Researcher: The target is a plasmid stabilization protein from Campylobacterota, possibly one domain of it: MYHLKLSSKARKFIVKRTPKEQVKLIAIFEALQENPYNNTLDTKPMKGVTTNHYRLRFGKYRFIYEVIDNELLIFVEDGDSRGDIYKK

The starting binder is a nanobody: QVQLAETGGGLVQPGGARTLSCAASESLSESYVYGWYRQAPGKPRELVAEIFLPGWKTYGDSLKGRFTISRDNAANTVNLQMNNLAPEDTALYYCNALVDRNGEDYDYWGQGTQVTVSS

The two are predicted to dock like this:
């Protein structure tokens, strides 16, 4: 099982979700900890970034994370609403 | 505003154990993230442990297994059990609450409690 860490940005994004949303997100993070390459989750490698970065989609949410296999570590760098990409 | 008060610090022998307790001024919230951080002299403050709904926990590097965070809703406390302490665990330990209020997030900090592990 992988050790999961959250950036300050990811922590702050999670706390802004409703309690029901937080429970759902945490269940997804627990699934990542068990197997970050699990193909039942909506994850993809991020193109144009270093080879160990991924994005997870869950409903209207997106999370960017890094997998460091030799440390059994997942670092969740950022989270946002997918609609936030239109706020540019 | 959440007020946090840490207790349980002090001098500990190497290999020893200690429980830190953080009393919150209001009932523990389901939606807040509570945690413990530490800062050794000359080093940046670092995450020790934090606890989310529904009791999901994250730990700083190499601390899982030695350190355990828990919350006690009846006592209104967030506790840190520390085992197998070593001199590198010497630090000022801070309780933290990450709170969302009206779409803005706030970190609230306690004053800290010193843990010193003899070398």
């Amino acid at each position: 099982m992988y050790h999961l860490k959250l950036s300050s940005k990811a922590r702050k994004f999670i706390v802004k979700r409703t309690p029901k949303e937080q429970v759902k997100l945490i269940a997804i993070f627990e699934a990542l900890q068990e197997n970050p390459y699990n193909n039942t989750l909506d994850t993809k490698p991020m193109k144009g970034v270093t080879t160990n970065h991924y994005r997870l989609r869950f409903g209207k949410y997106r999370f960017i994370y890094e997998v460091i296999d030799n440390e059994l570590l997942i670092f969740v760098e950022d989270g946002d609403s997918r609609g936030d990409i239109y706020k540019k | 505003q959440v007020q946090l008060a840490e207790t349980g610090g002090g001098l500990v022998q190497p290999g020893g154990a200690r429980t830190l307790s953080c009393a919150a001024s209001e009932s523990l919230s389901e939606s807040y993230v509570y945690g413990w951080y530490r800062q050794a002299p000359g080093k940046p403050r670092e995450l020790v442990a934090e606890i989310f709904l529904p009791g999901w926990k994250t730990y700083g590097d190499s601390l899982k297994g030695r350190f355990t965070i828990s919350r006690d809703n009846a006592a209104n406390t967030v506790n840190l059990q520390m085992n197998n302490l070593a001199p590198e665990d010497t630090a000022l330990y801070y309780c933290n609450a990450l709170v969302d209020r009206n779409g803005e997030d706030y970190d609230y900090w306690g004053q800290g409690t010193q843990v010193t592990v003899s070398s």

How does it sit?

Modeller: Numbering runs sequentially along each chain, without an antibody scheme. The binder's CDR2 loop lays F52 and W56 on a hydrophobic target patch that includes L4, L6, I14 and I26. CDR3 covers target V15 and sets acidic side chains against R11, K12 and K16. CDR1 reaches target Q22, and framework residue D61 pairs with target K5. All structures and binding effects here are computed, and confirming them would take experiments.

Researcher: What about changing the binder's Y to D at position 32 and V to P at 33?

Modeller: In CDR1, Y32 grazes target V15 and V33 rests against it. The trial comes out behind in the prediction, with no reliable pose. Proline may distort the backbone, though either change could be responsible.

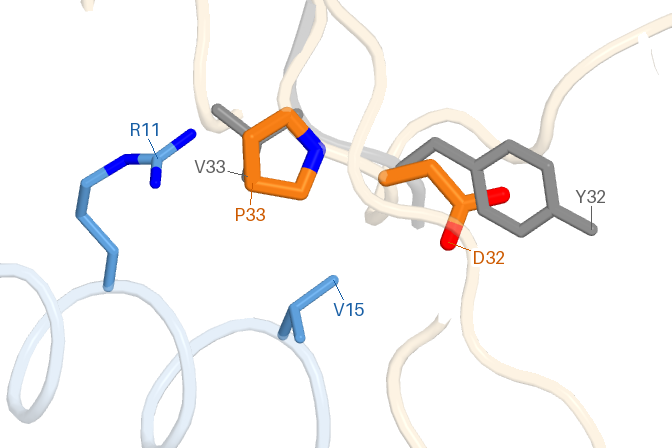
V to P at 33 and Y to D at 32 are laid onto the earlier pose near R11 and V15, with old side chains gray, new ones orange and target residues blue. In every panel, a dashed line is a polar contact in that particular model; only those that persist from model to model count as bonds in the text.

Researcher: And V to M at position 33, P to N at 54 and N to K at 96?

Modeller: V33 touches target V15, P54 meets target I26, and N96 hydrogen-bonds to target R11. These changes are expected to hurt. The binder's placement is uncertain, but a lysine beside R11 could be repelled.

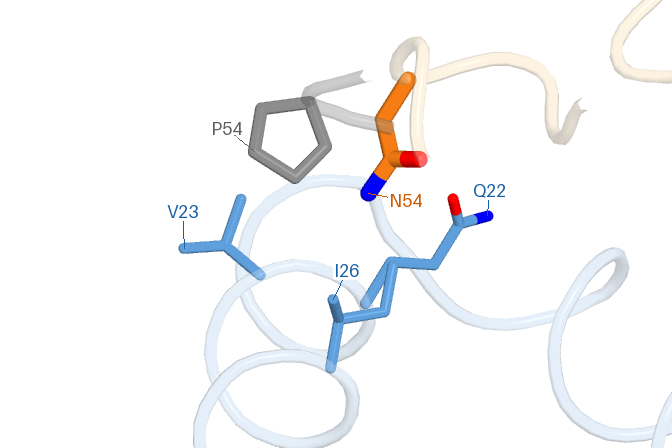
P to N at 54 is shown with target Q22, V23 and I26.

Researcher: In CDR3, what of G to I at position 103 and D to Y at 105?

Modeller: The G103 backbone hydrogen-bonds to target K16, while D105 forms salt bridges with target K12 and K16. The variant scores below the parent sequence, still the starting design. No dependable pose emerges, perhaps because those lysines lose their acidic partner.

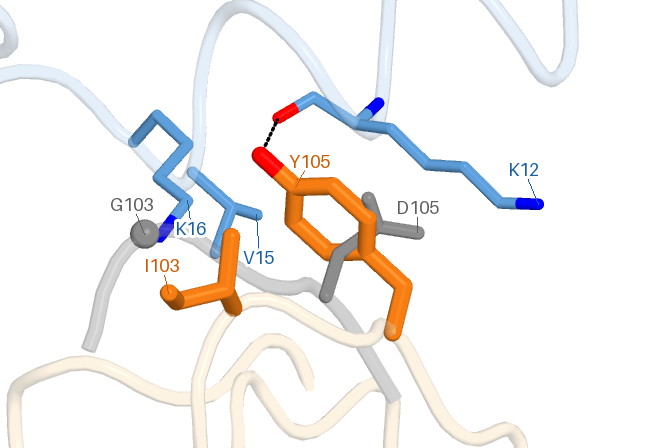
D to Y at 105 and G to I at 103 appear with target K12, V15 and K16.

Researcher: How about S to N at position 31, W to Y at 56 and D to G at 100?

Modeller: The S31 backbone hydrogen-bonds to target Q22. W56 covers target L4, L6, I26, F29 and E30 and bonds to Q33, while D100 lies against target V15 and K16. This trial comes out ahead in the prediction and becomes the parent sequence. N31 leans on Q22, Y56 touches L4, F29 and Q33 and bonds to the E30 backbone, and G100 makes little contact. Binder L53 shifts from target P19 to I26. Smaller side chains may let the loops settle better.

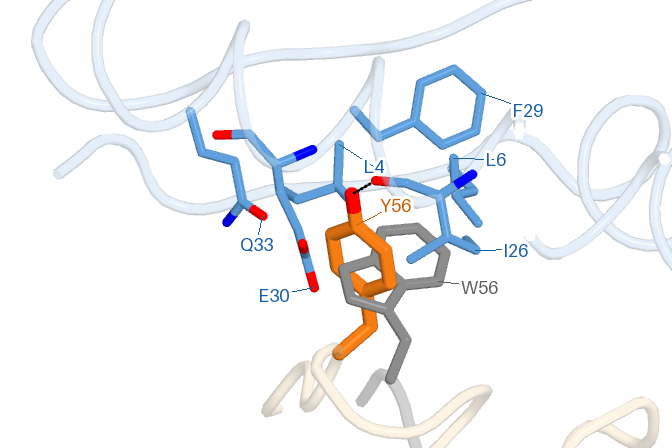
W to Y at 56 is shown among target L4, L6, I26, F29, E30 and Q33.

Researcher: What follows from F to A at position 52, L to M at 53 and D to G at 105?

Modeller: F52 contacts target L6 and I14, L53 contacts target I26, and D105 touches target K12 and pairs with K16. The set is predicted to destabilize the complex greatly, leaving no trustworthy pose. It probably strips away hydrophobic packing and charge pairing together.

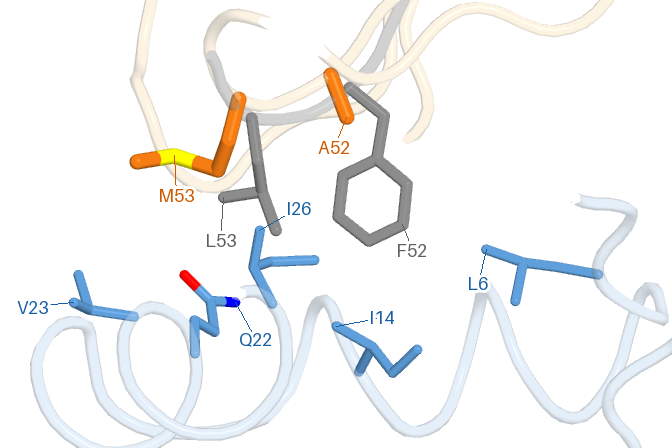
F to A at 52 and L to M at 53 are overlaid on the earlier pose near target L6, I14 and I26.

Researcher: And T to D at position 58 with G to W at 100?

Modeller: T58 only brushes target L4 and K5, as G100 does target V15 and K16. The pair scores far below the parent sequence and cannot be placed reliably. Those faint contacts explain little, though tryptophan might restrict the loop.

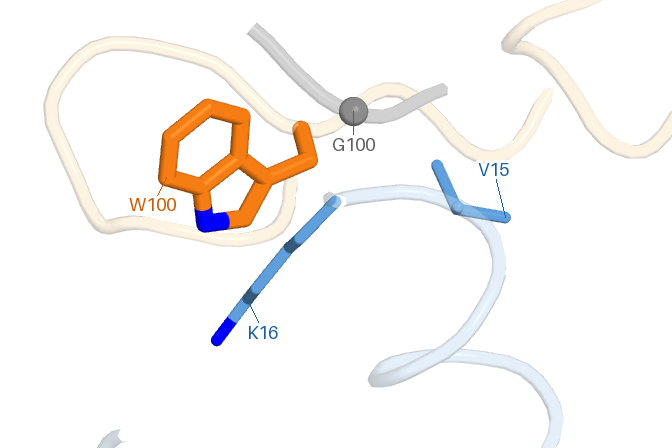
G to W at 100 appears beside target V15 and K16.

Researcher: What about V to I at position 33 and L to P at 53?

Modeller: V33 now rests on target R11, and L53 on target I26. The changes are predicted to be beneficial, and both are kept. I33 spans target R11, I14 and V15, P53 meets target Q22, and binder D105 regains its salt bridge to K12. Isoleucine may fill the space better, while proline may steady CDR2.

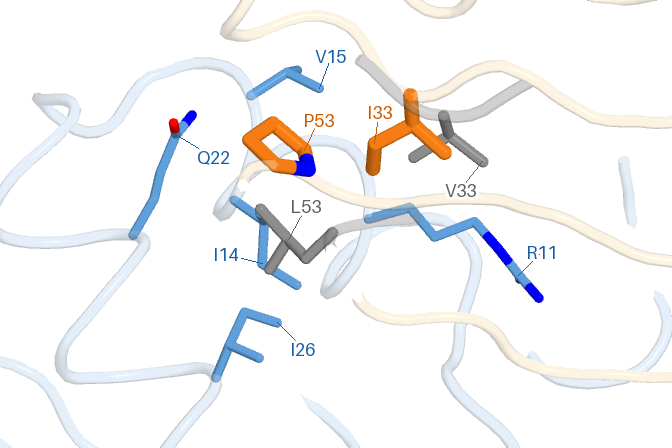
V to I at 33 and L to P at 53 are shown with target R11, I14, V15, Q22 and I26.

Researcher: How do Y to W at position 56, G to Y at 100 and E to D at 104 fare?

Modeller: Y56 contacts target I26 and E30 and hydrogen-bonds to Q33. G100 skims target V15, and E104 skims target K16. The prediction puts this trial behind. W56 covers more of the hydrophobic patch without the Q33 bond, Y100 lies on V15 and K16, and D104 has no lasting contact. Broader packing apparently fails to offset a lost bond or altered loop.

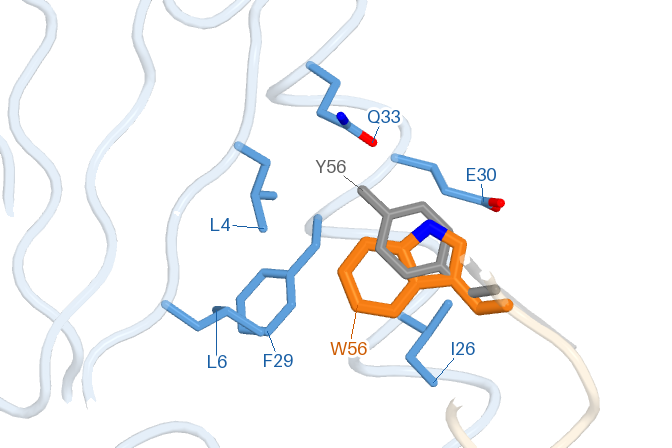
Y to W at 56 appears among target L4, L6, I26, F29, E30 and Q33.

Researcher: And Y to R at position 56 with D to F at 107?

Modeller: Y56 has those same partners, while D107 now makes no consistent target contact. This is predicted to be strongly deleterious, and the pose is unresolved. Arginine plausibly suits the largely hydrophobic patch less well than a ring does.

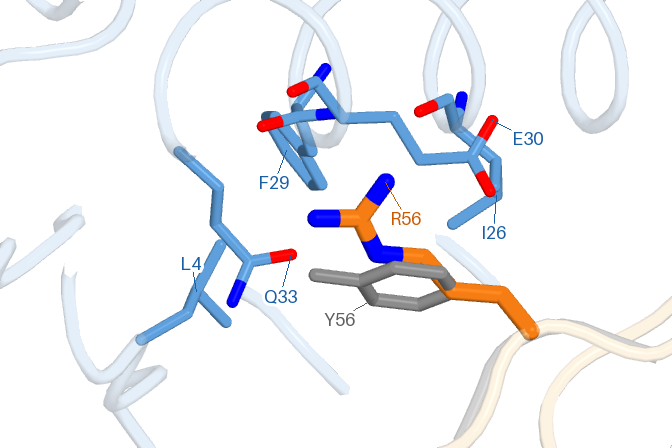
Y to R at 56 is laid onto the earlier pose near target I26, E30 and Q33.

Researcher: What of G to W at position 100 with E to Q at 104?

Modeller: G100 and E104 lightly touch target V15 and K16, respectively. The changes are expected to hurt considerably. W100 presses against both residues, and Q104 has no steady partner. The contacts do not explain the drop, but glycine may permit a backbone shape that CDR3 needs.

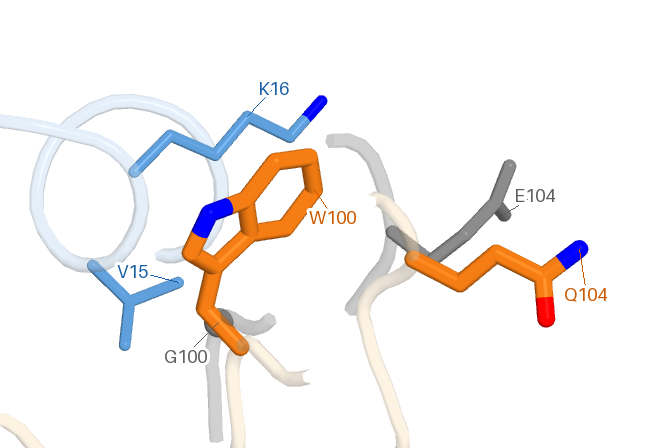
G to W at 100 and E to Q at 104 are shown near target V15 and K16.

Researcher: In CDR2, what about F to L at position 52 and P to A at 54?

Modeller: F52 touches target L6, R11, I14 and I26, and P54 touches target V23 and I26. The pair is predicted to stabilize the complex and enters the parent sequence. L52 keeps L6 and I26, and A54 keeps I26. Binder P53 gains target I14 and Y56 regains target L4, suggesting that less bulk lets the neighbours seat more closely.

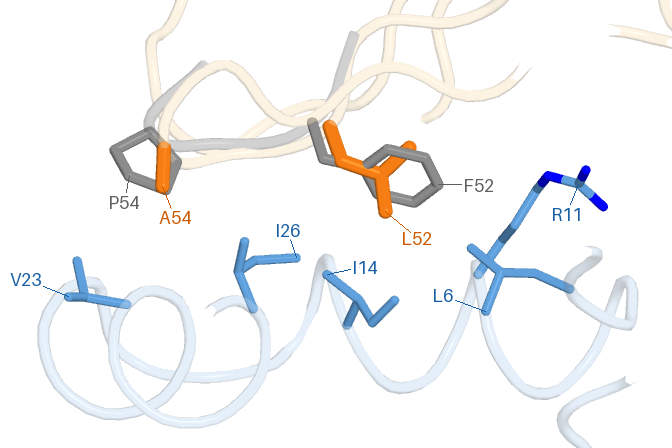
F to L at 52 and P to A at 54 appear with target L6, R11, I14, V23 and I26.

Researcher: And I to Y at position 33 with P to Y at 53?

Modeller: I33 sits against target R11, I14 and V15, and P53 against target I14 and Q22. The variant scores below the parent sequence. Y33 hydrogen-bonds to Q22 and Y53 spreads over target P19, Q22, V23 and I26. However, binder N31 loses its Q22 bonds and L52 leaves target L6, so the rings may displace useful contacts.

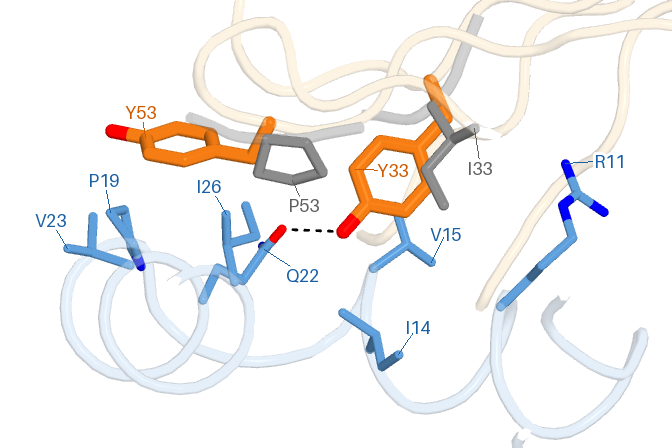
P to Y at 53 and I to Y at 33 are shown with target I14, V15, P19, Q22 and I26.

Researcher: What happens with A to S at position 54, L to F at 98 and G to L at 103?

Modeller: A54 contacts target I26, L98 nestles among target R11, K12 and V15, and G103 grazes target K16. The trial comes out far behind in the prediction, without a credible pose. Crowding in CDR3 is one possible cause.

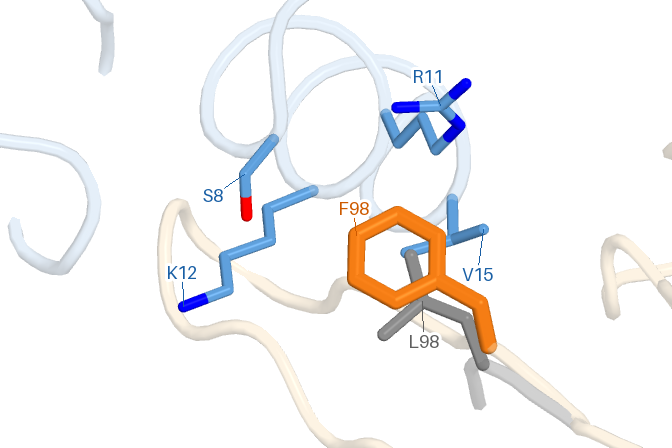
L to F at 98 is overlaid on the earlier pose beside target S8, R11, K12 and V15.

Researcher: How about Y to Q at position 59 and G to N at 103?

Modeller: Y59 hydrogen-bonds through its backbone to target H3, and G103 just reaches target K16. The changes are predicted to be neutral, so the parent sequence stays. Q59 keeps the bond, presumably because it needs no particular side chain, and N103 only brushes target K16 and R17.

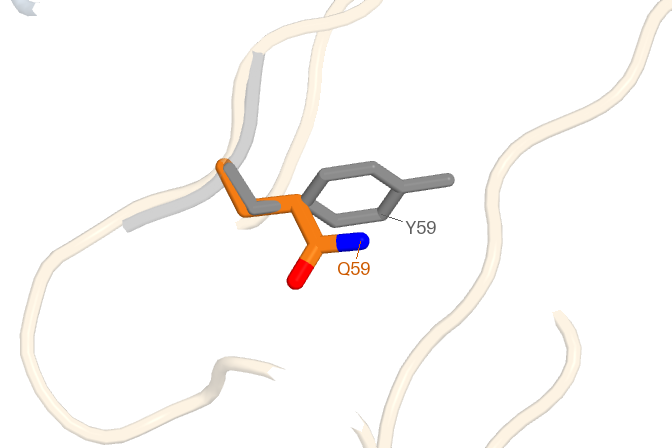
Y to Q at 59 is shown, with no target residue near enough to draw.

Researcher: And E to R at position 50 with G to E at 100?

Modeller: E50 lies against target R11 in a salt bridge, while G100 skims target V15. This scores far below the parent sequence, and no reliable placement results. Repulsion between arginines is a likely contributor, although losing the glycine may also matter.

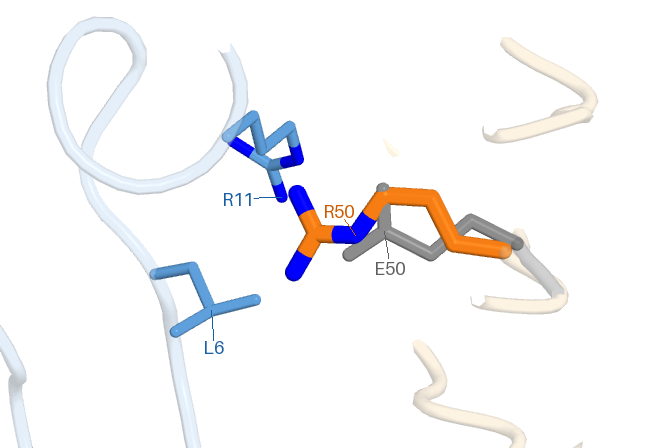
E to R at 50 is laid onto the earlier pose near target L6 and R11.

Researcher: What about N to S at position 31 and L to F at 98?

Modeller: N31 hydrogen-bonds to target Q22 through backbone and side chain, and L98 contacts target R11, K12 and V15. The pair is predicted to be deleterious. Both replacements keep those contacts, but binder I33 loses target I14 and E50 loses its packing against R11. The larger ring may be nudging its neighbours.

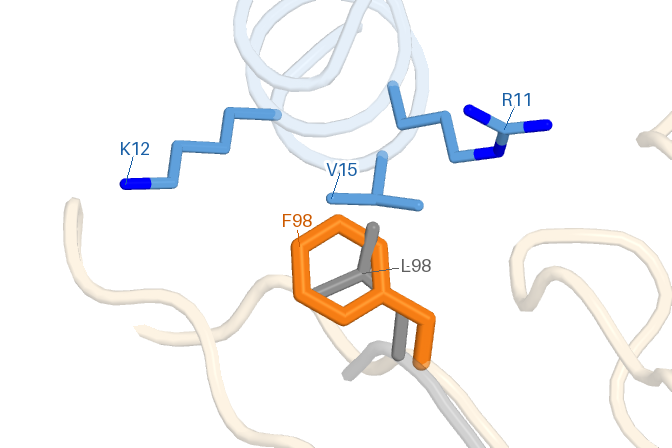
L to F at 98 appears with target R11, K12 and V15.

Researcher: And A to V at position 54 with Y to F at 56?

Modeller: A54 touches target I26, while Y56 contacts target L4, I26 and E30 and bonds to Q33. The variant scores about level with the parent sequence, which is retained. V54 adds target V23, and F56 keeps the packing without the bond. That hydroxyl may be dispensable, or new contacts, including those to target Y86 and K88, may compensate.

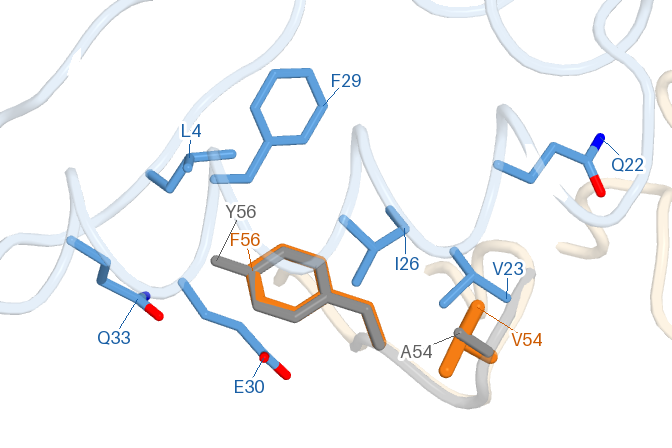
Y to F at 56 and A to V at 54 are shown with target L4, V23, I26, E30 and Q33.

Researcher: Which design is best overall?

Modeller: The one carrying N31, I33, L52, P53, A54, Y56 and G100: QVQLAETGGGLVQPGGARTLSCAASESLSENYIYGWYRQAPGKPRELVAEILPAGYKTYGDSLKGRFTISRDNAANTVNLQMNNLAPEDTALYYCNALVGRNGEDYDYWGQGTQVTVSS

It comes out far ahead of the start in the prediction, with moderate confidence in its interface.

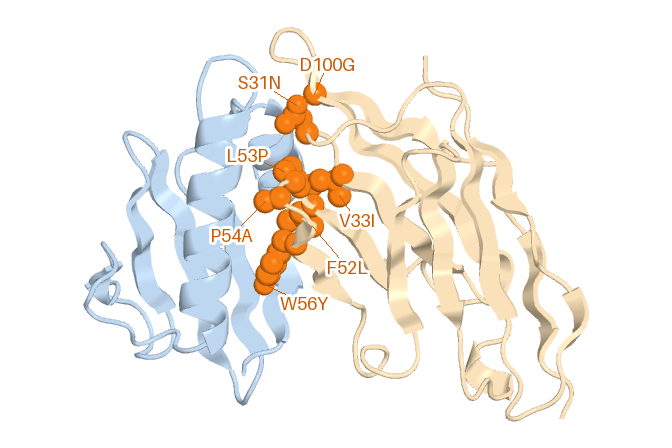
The whole final complex shows the target in pale blue and the binder in pale orange, with side chains that differ from the start as orange spheres.

Researcher: What does this target want from a binder?

Modeller: The changes come in groups, so individual preferences are inferences. The predictions favor medium-sized hydrophobic residues at binder positions 33, 52 and 98, covering target L6, I14, V15 and I26. They favor compact residues at 53 and 54, with tyrosine or perhaps phenylalanine at 56. Around that core, they favor keeping acidic E50 and D105 opposite target R11, K12 and K16, and a small polar residue at 31 for target Q22. Binder D61 also pairs with target K5, though no trial tests it.

The predictions favor glycine at 100 and disfavor combinations that put positive charge near target R11, remove the acid at 105, or add large rings at 33, 53, 98 or 100, even where those rings touch more of the target.